# Fitting a nanobody to a glutathione S-transferase

How can a binder cover a patch of proline, phenylalanine and alanine when polar backbone groups and charged side chains lie all around it? Burying nonpolar surface is favorable, but polar groups that lose their water need new partners. This site, on a glutathione S-transferase from Catellatospora methionotrophica, poses that problem to a 122-residue nanobody. All structures and binding outcomes here are computed predictions, not experimental measurements.

Target: MLIYKILLPSEWAALEQAGQFDGSPFDHASGFVHLSSRDQVAATALRVFGGEPELVVVAVDPRAVTETLRWEESRDRGVFPHVYGPLLRSAVVAVYRVAGAAAVDEALPR

Starting nanobody: QVQLVESGGGSVQAGGSLRLSCAASGSISSFKVFGWYRQAPGKQRELVAAIHTDGRTAYADFVKGRFTISRDNAKNTVYLQMNSLKPEDTAVYYCKAVKLLNPRTFKREDYWGQGTQVTVSS

Structure prediction before any mutation:
Amino acid sequence: MLIYKILLPSEWAALEQAGQFDGSPFDHASGFVHLSSRDQVAATALRVFGGEPELVVVAVDPRAVTETLRWEESRDRGVFPHVYGPLLRSAVVAVYRVAGAAAVDEALPR
Amino acid sequence: QVQLVESGGGSVQAGGSLRLSCAASGSISSFKVFGWYRQAPGKQRELVAAIHTDGRTAYADFVKGRFTISRDNAKNTVYLQMNSLKPEDTAVYYCKAVKLLNPRTFKREDYWGQGTQVTVSS
Repeated sequence: MLIYKILLPSEWAALEQAGQFDGSPFDHASGFVHLSSRDQVAATALRVFGGEPELVVVAVDPRAVTETLRWEESRDRGVFPHVYGPLLRSAVVAVYRVAGAAAVDEALPR
Repeated sequence: QVQLVESGGGSVQAGGSLRLSCAASGSISSFKVFGWYRQAPGKQRELVAAIHTDGRTAYADFVKGRFTISRDNAKNTVYLQMNSLKPEDTAVYYCKAVKLLNPRTFKREDYWGQGTQVTVSS
């Protein structure tokens, strides 16, 4: 079962350049990288990225982040995957360019 | 080794405004990010806003549009402007500073202030 990170196009470009994603400002302040399950990612995109004209959604194999992955309650929205470390490019198994938050659910496989 | 001191808390009626300050004993430009957290009675501490050393900001969805985080490097101070306050915003507000020890491993040190009480009456 894959987990997903929603990135801005500039964040994806920086990940490709550096070989890893080390977090958004919110991730850094939190101390972990915020990810979503397949069932959570569309709602998260609308809630957090509703104004963005383009998003990059990356799929991550949780086996690639086993040592840093924790599933934790987030403000009564349920249990979310948090990665306490960087996301390596090698952990990304698929990349989806999406024309805005409303298109995320249809762009991703079931 | 850096000390963080919050101020500006107090009591205000719903719809009012407060400005919190977080004064650092050293240069704030050496930290990767500053954050404001809050903790209401019986609840877990939650992040409300963050500001990165490169100037980017981020907000929790429950405060977006009402709160603004900013910083003044010359005064070594980070601010949280809180507008349109609601009773649900009642909490102790904490400043947090994050120093990256190793950018490749996400290893970090977190520094916390003592907190400042914000009370919003209906």

Numbering runs sequentially along each chain rather than by an antibody scheme. Target residues are labelled as such; all others belong to the binder. Each mutant is compared with its parent, the best design so far.

## A50E

Does A50E make the nanobody a worse binder than its parent?

Prediction: Yes, much worse. A50 in CDR2 packs against target P25, and with glutamate no reliable pose emerges. A larger, charged side chain probably cannot be buried against the proline ring.

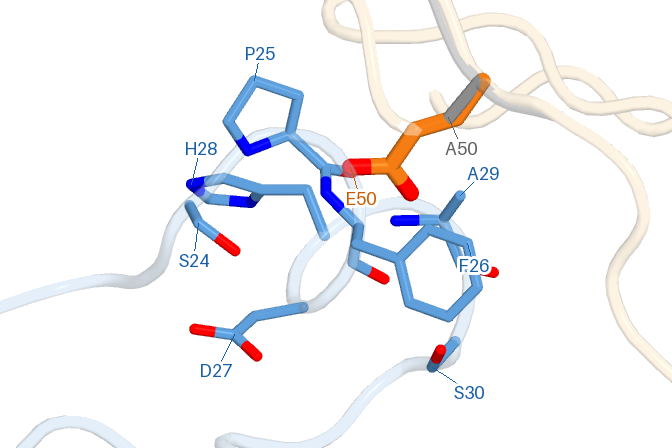
A50E laid onto the parent's pose near target P25, F26 and A29, with the old side chain gray, the new one orange and target residues blue. The close-ups each come from a single predicted structure, whose polar contacts are dashed; the discussion ignores those that don't recur across predictions.

## K32R, Y59Q and L100I

For binding, is the K32R, Y59Q, L100I mutant an upgrade or a downgrade?

Prediction: Neither; a sideways move. R32 in CDR1 keeps lysine's packing on target H28 and adds a salt bridge to target D22. Positions 59 and 100 still only graze the target. K64 gains a hydrogen bond to the backbone of target V48, while F106 loses its packing on target H28. The gains and losses may cancel, and the parent stays.

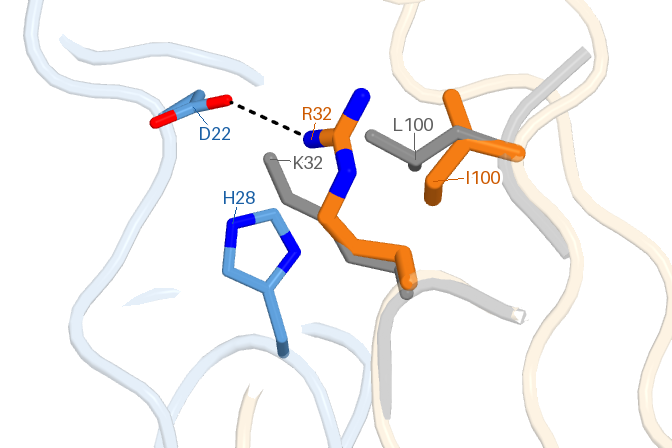
K32R and L100I with target D22 and H28.

## A58G

Does A58G improve, impair or maintain binding?

Prediction: It likely improves binding. A58 in CDR2 packs on target F26, whereas glycine only brushes target P25 and F26. Less contact does not itself explain a gain, but removing the methyl group may ease a tight fit or let the backbone adjust. A58G is carried forward.

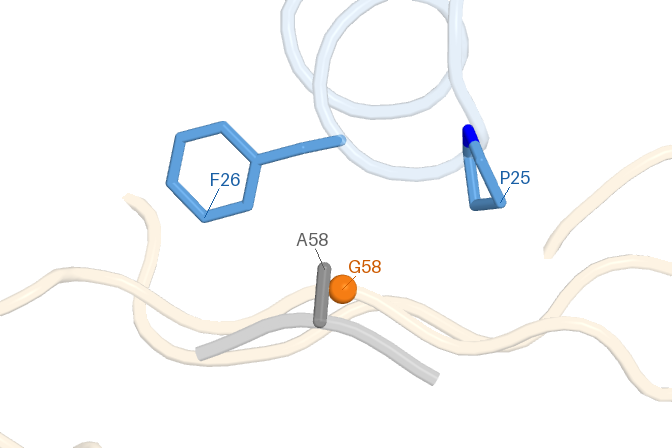
A58G with target P25 and F26.

## K32L, G58K and Y59F

Is the combination of K32L, G58K and Y59F neutral for binding?

Prediction: No, it is highly detrimental. All three positions make only light contact in the parent, yet the mutant has no dependable pose. Lysine beside target P25 and F26, where even alanine does less well than glycine, is a plausible cause, though it is not tested alone.

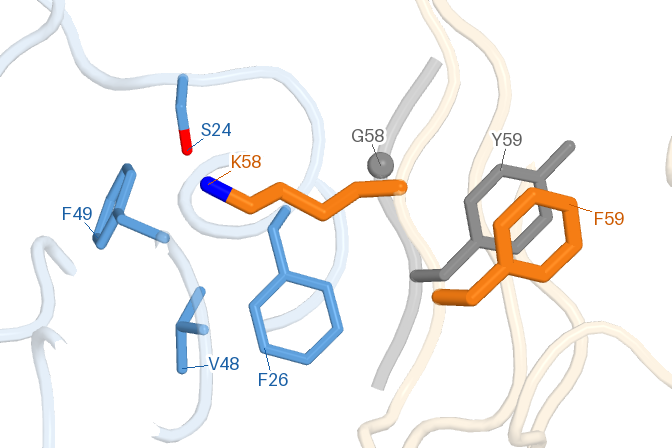
G58K and Y59F with target S24, F26, V48 and F49.

## P103T

Does the nanobody bind worse than its parent after P103T?

Prediction: No, about the same. In CDR3, proline's light touch on target Q20 and D22 gives way to a backbone hydrogen bond with target Q20. That bond may merely replace one to water, or be offset by a looser loop. The parent stays.

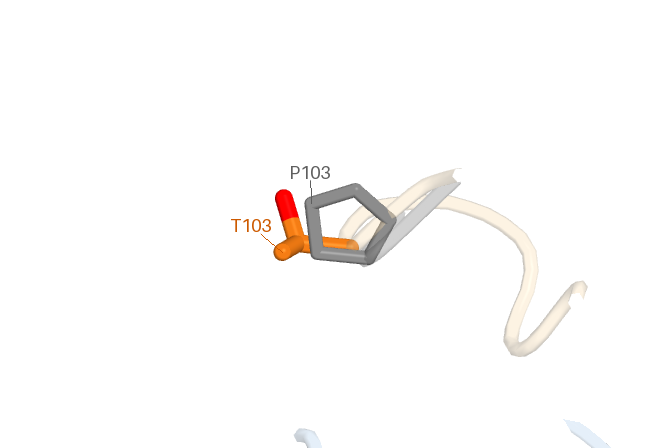
P103T, with no target residue close enough to be drawn.

## T57S, Y59D and R108G

Is the T57S, Y59D, R108G mutant an upgrade or a downgrade?

Prediction: A downgrade. Positions 57 and 59 remain marginal contacts. In CDR3, R108 hydrogen-bonds to the backbone of target H28 and A29, and glycine makes no lasting contact, although F106 gains packing on target G23 and D27. The lost bonds are the likeliest cost, but the three mutations are not separated.

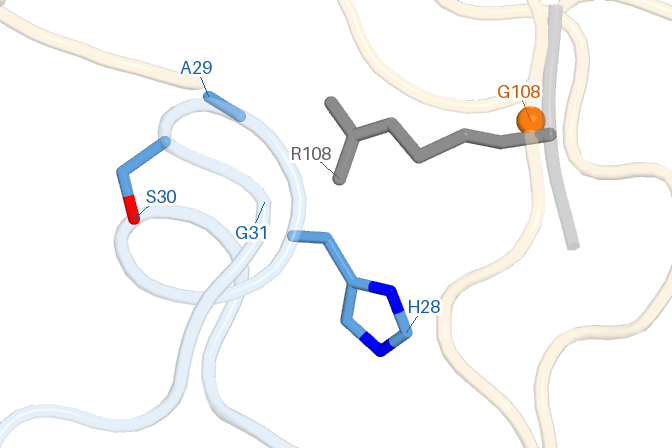
R108G with target H28, A29, S30 and G31.

## R56V

Should R56V improve, impair or maintain binding?

Prediction: It likely impairs binding severely. Both arginine and valine at this CDR2 position pack on target P25, so the contacts do not explain the loss. Arginine's reach, flexibility or charge may matter.

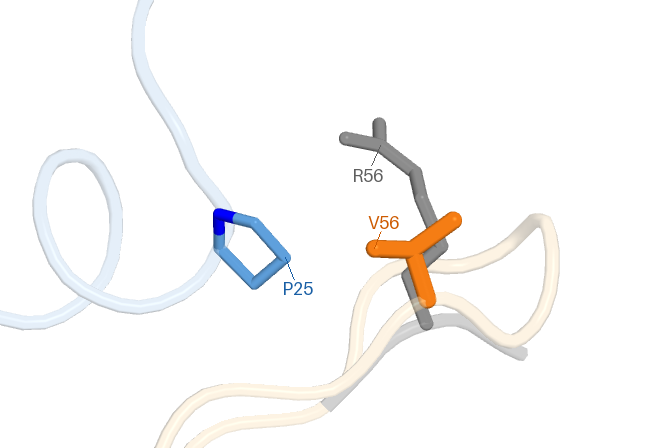
R56V with target P25.

## R56F

Is R56F a neutral change for binding?

Prediction: No, it is strongly detrimental. Aromatic rings often stack well on proline, but replacing the arginine that lies against target P25 leaves no convincing pose. As with valine, hydrophobicity seems a poor substitute for a long, flexible, charged chain.

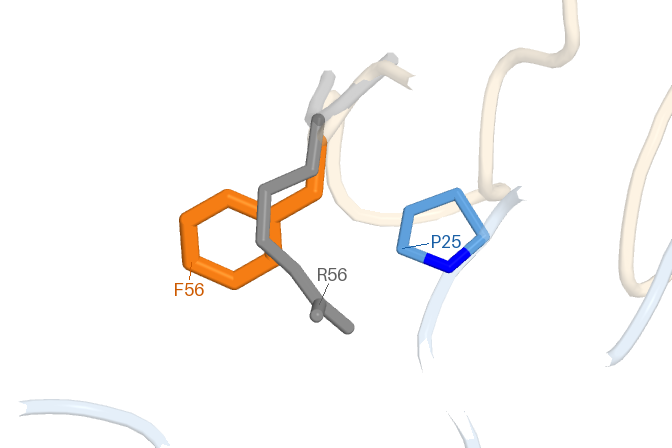
R56F with target P25.

## A50D, Y59F and R104L

Do A50D, Y59F and R104L together make a worse binder than the parent?

Prediction: Yes, far worse. The parent packs A50 on target P25 and R104 on target Q20, while the mutant finds no reliable pose. Aspartate at 50 may repeat glutamate's problem of a buried charge, though the other mutations could contribute.

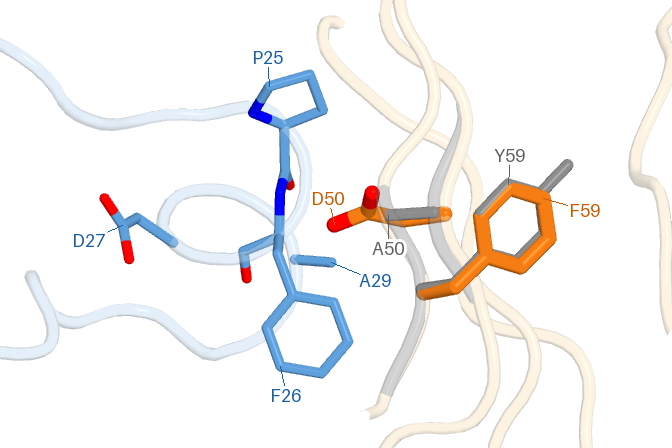
A50D and Y59F laid onto the parent's pose near target P25, F26, D27 and A29.

## T57S, V98F and R104D

Is the T57S, V98F, R104D mutant a step up or down for binding?

Prediction: A large step down. S57 still skims target P25. In CDR3, F98 gains packing on target A29, but K96 loses its hydrogen bond to that residue's backbone, and D104 only grazes target Q20, on which arginine packs. Crowding by the ring and charge reversal are both possible causes.

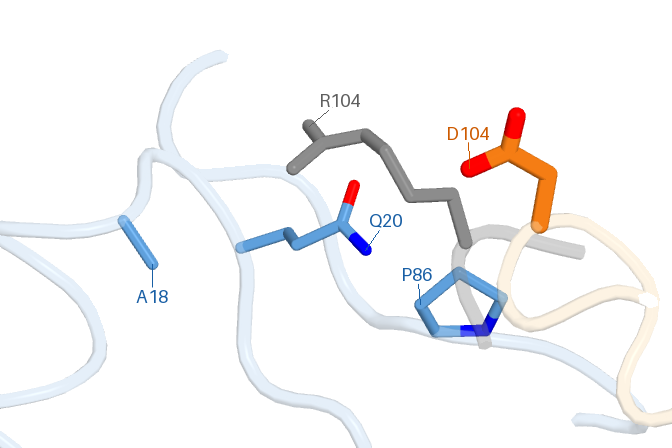
R104D with target A18, Q20 and P86.

## V98I

Will V98I improve, impair or maintain binding?

Prediction: It likely maintains binding. Valine only brushes target H28, while the longer isoleucine packs on target A29. Y37 gains packing on target A29 as V33 loses it, L100 packs on target H28, and R104 bonds to the backbone of target A18. The rearrangement apparently brings no net benefit, and the parent stays.

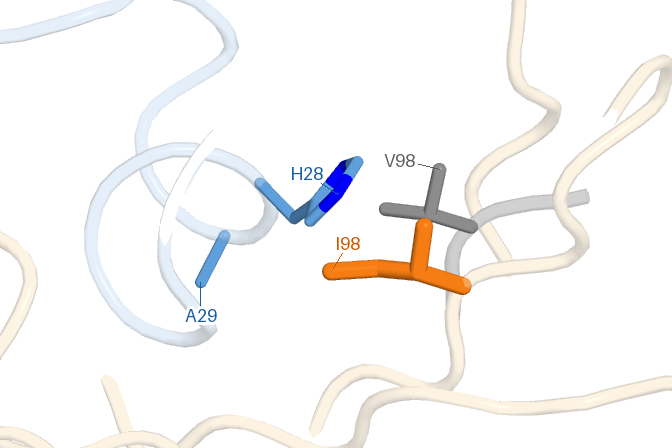
V98I with target H28 and A29.

## V33M, R56F and F106N

Are V33M, R56F and F106N together neutral for binding?

Prediction: No, they are very detrimental. In the parent, V33 packs on target H28 and A29, and F106 covers target D22, G31, F32, G85 and P86. The mutant has no trustworthy pose. R56F does this alone, so the result says little about the other two mutations.

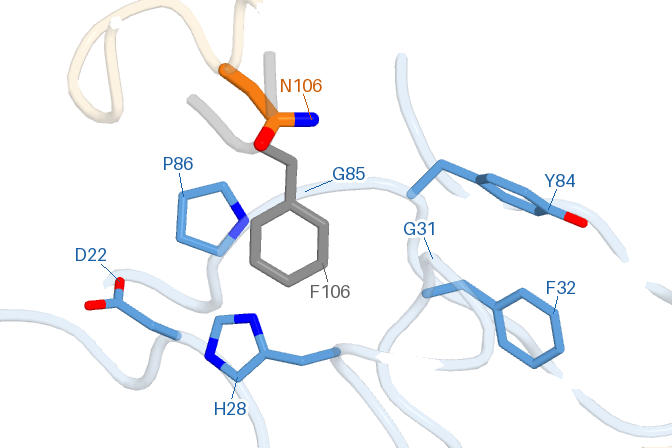
F106N laid onto the parent's pose near target D22, G31, F32, G85 and P86.

## R108N

Is the R108N mutant a worse binder than its parent?

Prediction: Yes, it binds worse. Arginine's hydrogen bonds to the backbone of target H28 and A29 give way to a faint contact with target H28. Asparagine can also donate hydrogen bonds, but is probably too short to reach.

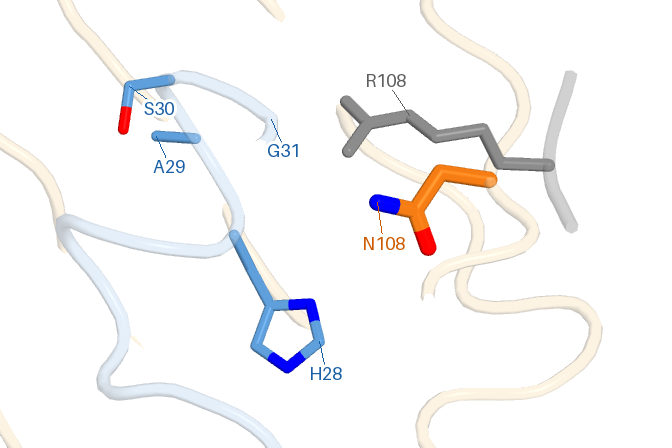
R108N with target H28, A29, S30 and G31.

## G35A

For binding, is G35A an upgrade or a downgrade?

Prediction: Neither. Glycine and alanine at this CDR1 position both just touch target A29. There seems to be room for a methyl group but no reward for it, so the parent stays.

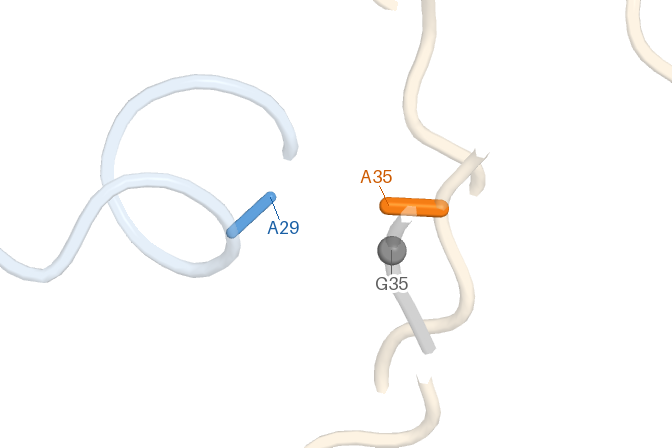
G35A with target A29.

## F31L

Does F31L improve, impair or maintain binding?

Prediction: It likely improves binding. Neither side chain at this CDR1 position keeps contact with the target, but L100 now packs on target H28. The effect is presumably indirect, perhaps through the way CDR1 supports CDR3. F31L joins A58G in the parent.

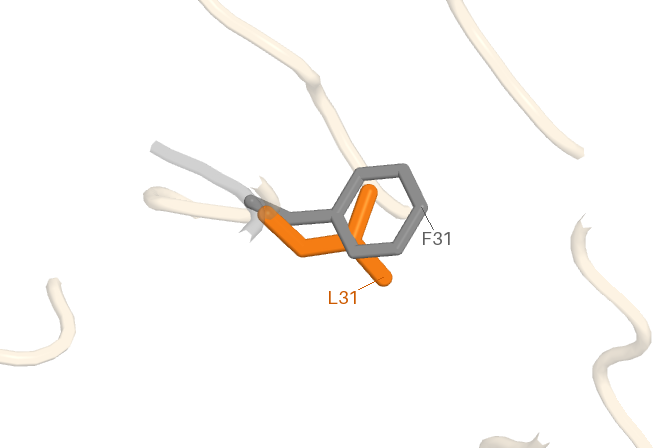
F31L, with no target residue close enough to be drawn.

## H52A, P103T and F106G

Is the combination of H52A, P103T and F106G neutral for binding?

Prediction: No, it is beneficial. A52 in CDR2 keeps histidine's packing on target P25, and T103 makes a backbone hydrogen bond to target Q20. G106 gives up the ring's broad packing and only skims target G85 and P86. R108 gains hydrogen bonds to target H28 and the backbone of target D22, and K32 packs on target H28. Meanwhile L100 loses its packing on target H28, and R104 its bonds to target Q20.

Removing the ring may make room for R108, but no single mutation can be credited, and P103T alone is predicted to be neutral in an earlier parent. All three are carried forward.

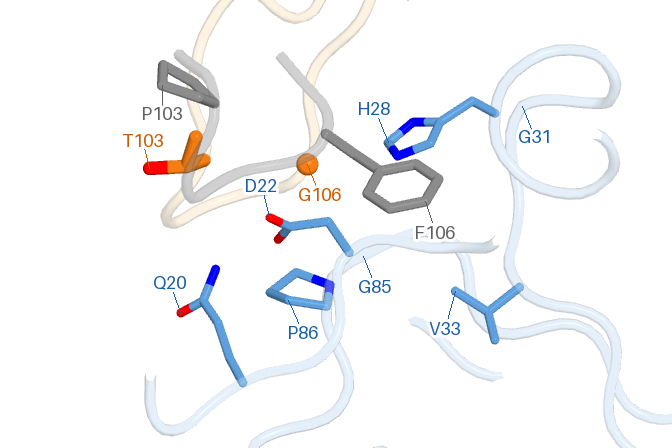
F106G and P103T with target Q20, D22, H28, G31, G85 and P86.

## L100F

Does L100F leave the nanobody binding worse than its parent?

Prediction: Yes, much worse. Leucine in CDR3 grazes target H28, and phenylalanine packs on it. However, R108 loses its packing and hydrogen bond with that histidine's side chain and its bond to the backbone of target D22, gaining only a bond to the histidine's backbone. The ring appears to displace a more valuable partner.

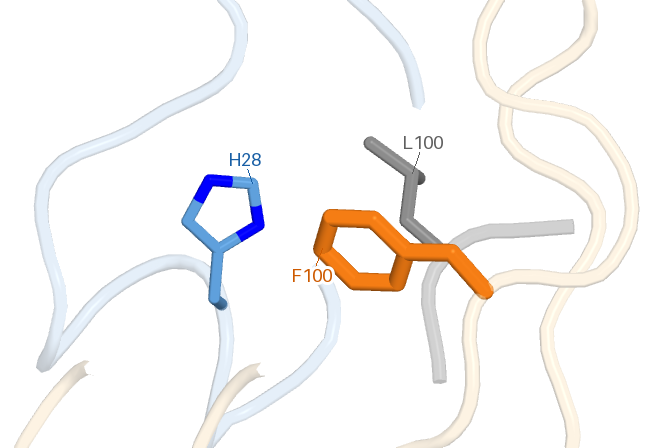
L100F with target H28.

## R108S

Is R108S an upgrade or a downgrade for binding?

Prediction: A large downgrade. In this parent, R108 bonds to target H28 and the backbone of target D22 and G31, and packs on target H28 and G31. Serine holds no steady contact, and K32 also loses its packing on target H28. Once more, a short side chain seems unable to span the gap.

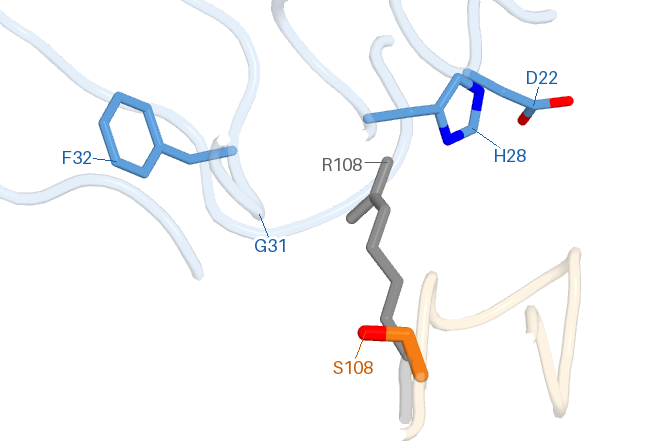
R108S with target D22, H28, G31 and F32.

## R56Y

Is R56Y expected to improve, impair or maintain binding?

Prediction: It likely impairs binding. Tyrosine only brushes target P25, on which arginine packs. Like valine and phenylalanine, it lacks arginine's charge and flexibility, though which matters is unresolved. The parent stays.

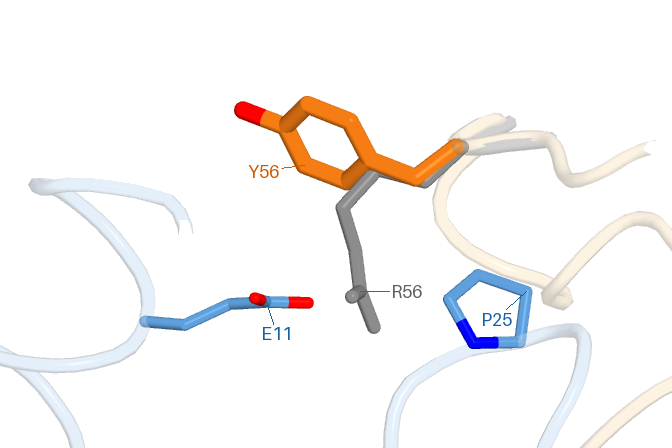
R56Y with target E11 and P25.

## The resulting design

The best design overall carries F31L, H52A, A58G, P103T and F106G. It is predicted to bind far better than the starting nanobody, with a confidently modelled interface.

Final sequence: QVQLVESGGGSVQAGGSLRLSCAASGSISSLKVFGWYRQAPGKQRELVAAIATDGRTGYADFVKGRFTISRDNAKNTVYLQMNSLKPEDTAVYYCKAVKLLNTRTGKREDYWGQGTQVTVSS

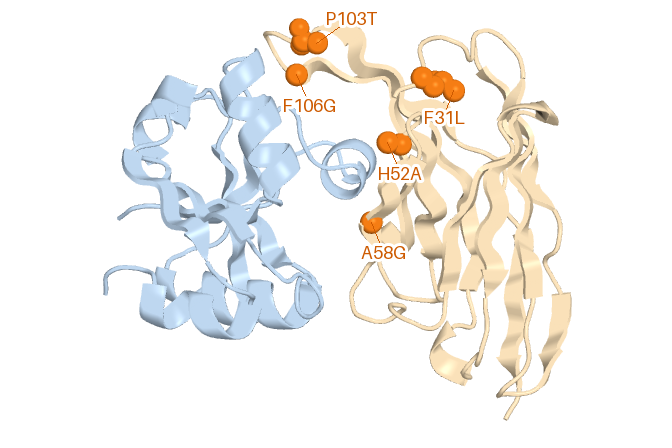
The whole final complex, with the target pale blue, the binder pale orange and side chains that differ from the start as orange spheres.

## What this target wants from a binder

The predictions favor compact nonpolar side chains over target P25, F26, H28 and A29, supplied by V33, L47, A50, A52 and A60, with glycine at 58. Arginine is preferred at 56, against target P25. Away from the contact surface, leucine is favored over phenylalanine at 31.

The target's exposed backbone calls for hydrogen-bond donors with reach. R108 engages target D22, G31 and the H28 side chain, while Y37 and K96 bond to target A29, and K64 to target V48. K32 packs on target H28, and the backbone of T103 meets target Q20. Framework acids complement the basic edge, E46 pairing with target R75 and D61 with target R47 and R77, although these pairs are untested by mutation.

The predictions argue against acid at 50, valine or the aromatics tried at 56, short side chains at 108 and phenylalanine at 100. Lysine at 58 is suspect, though seen only in combination. Overall, they favor a close, uncrowded fit that leaves R108 room to reach its partners.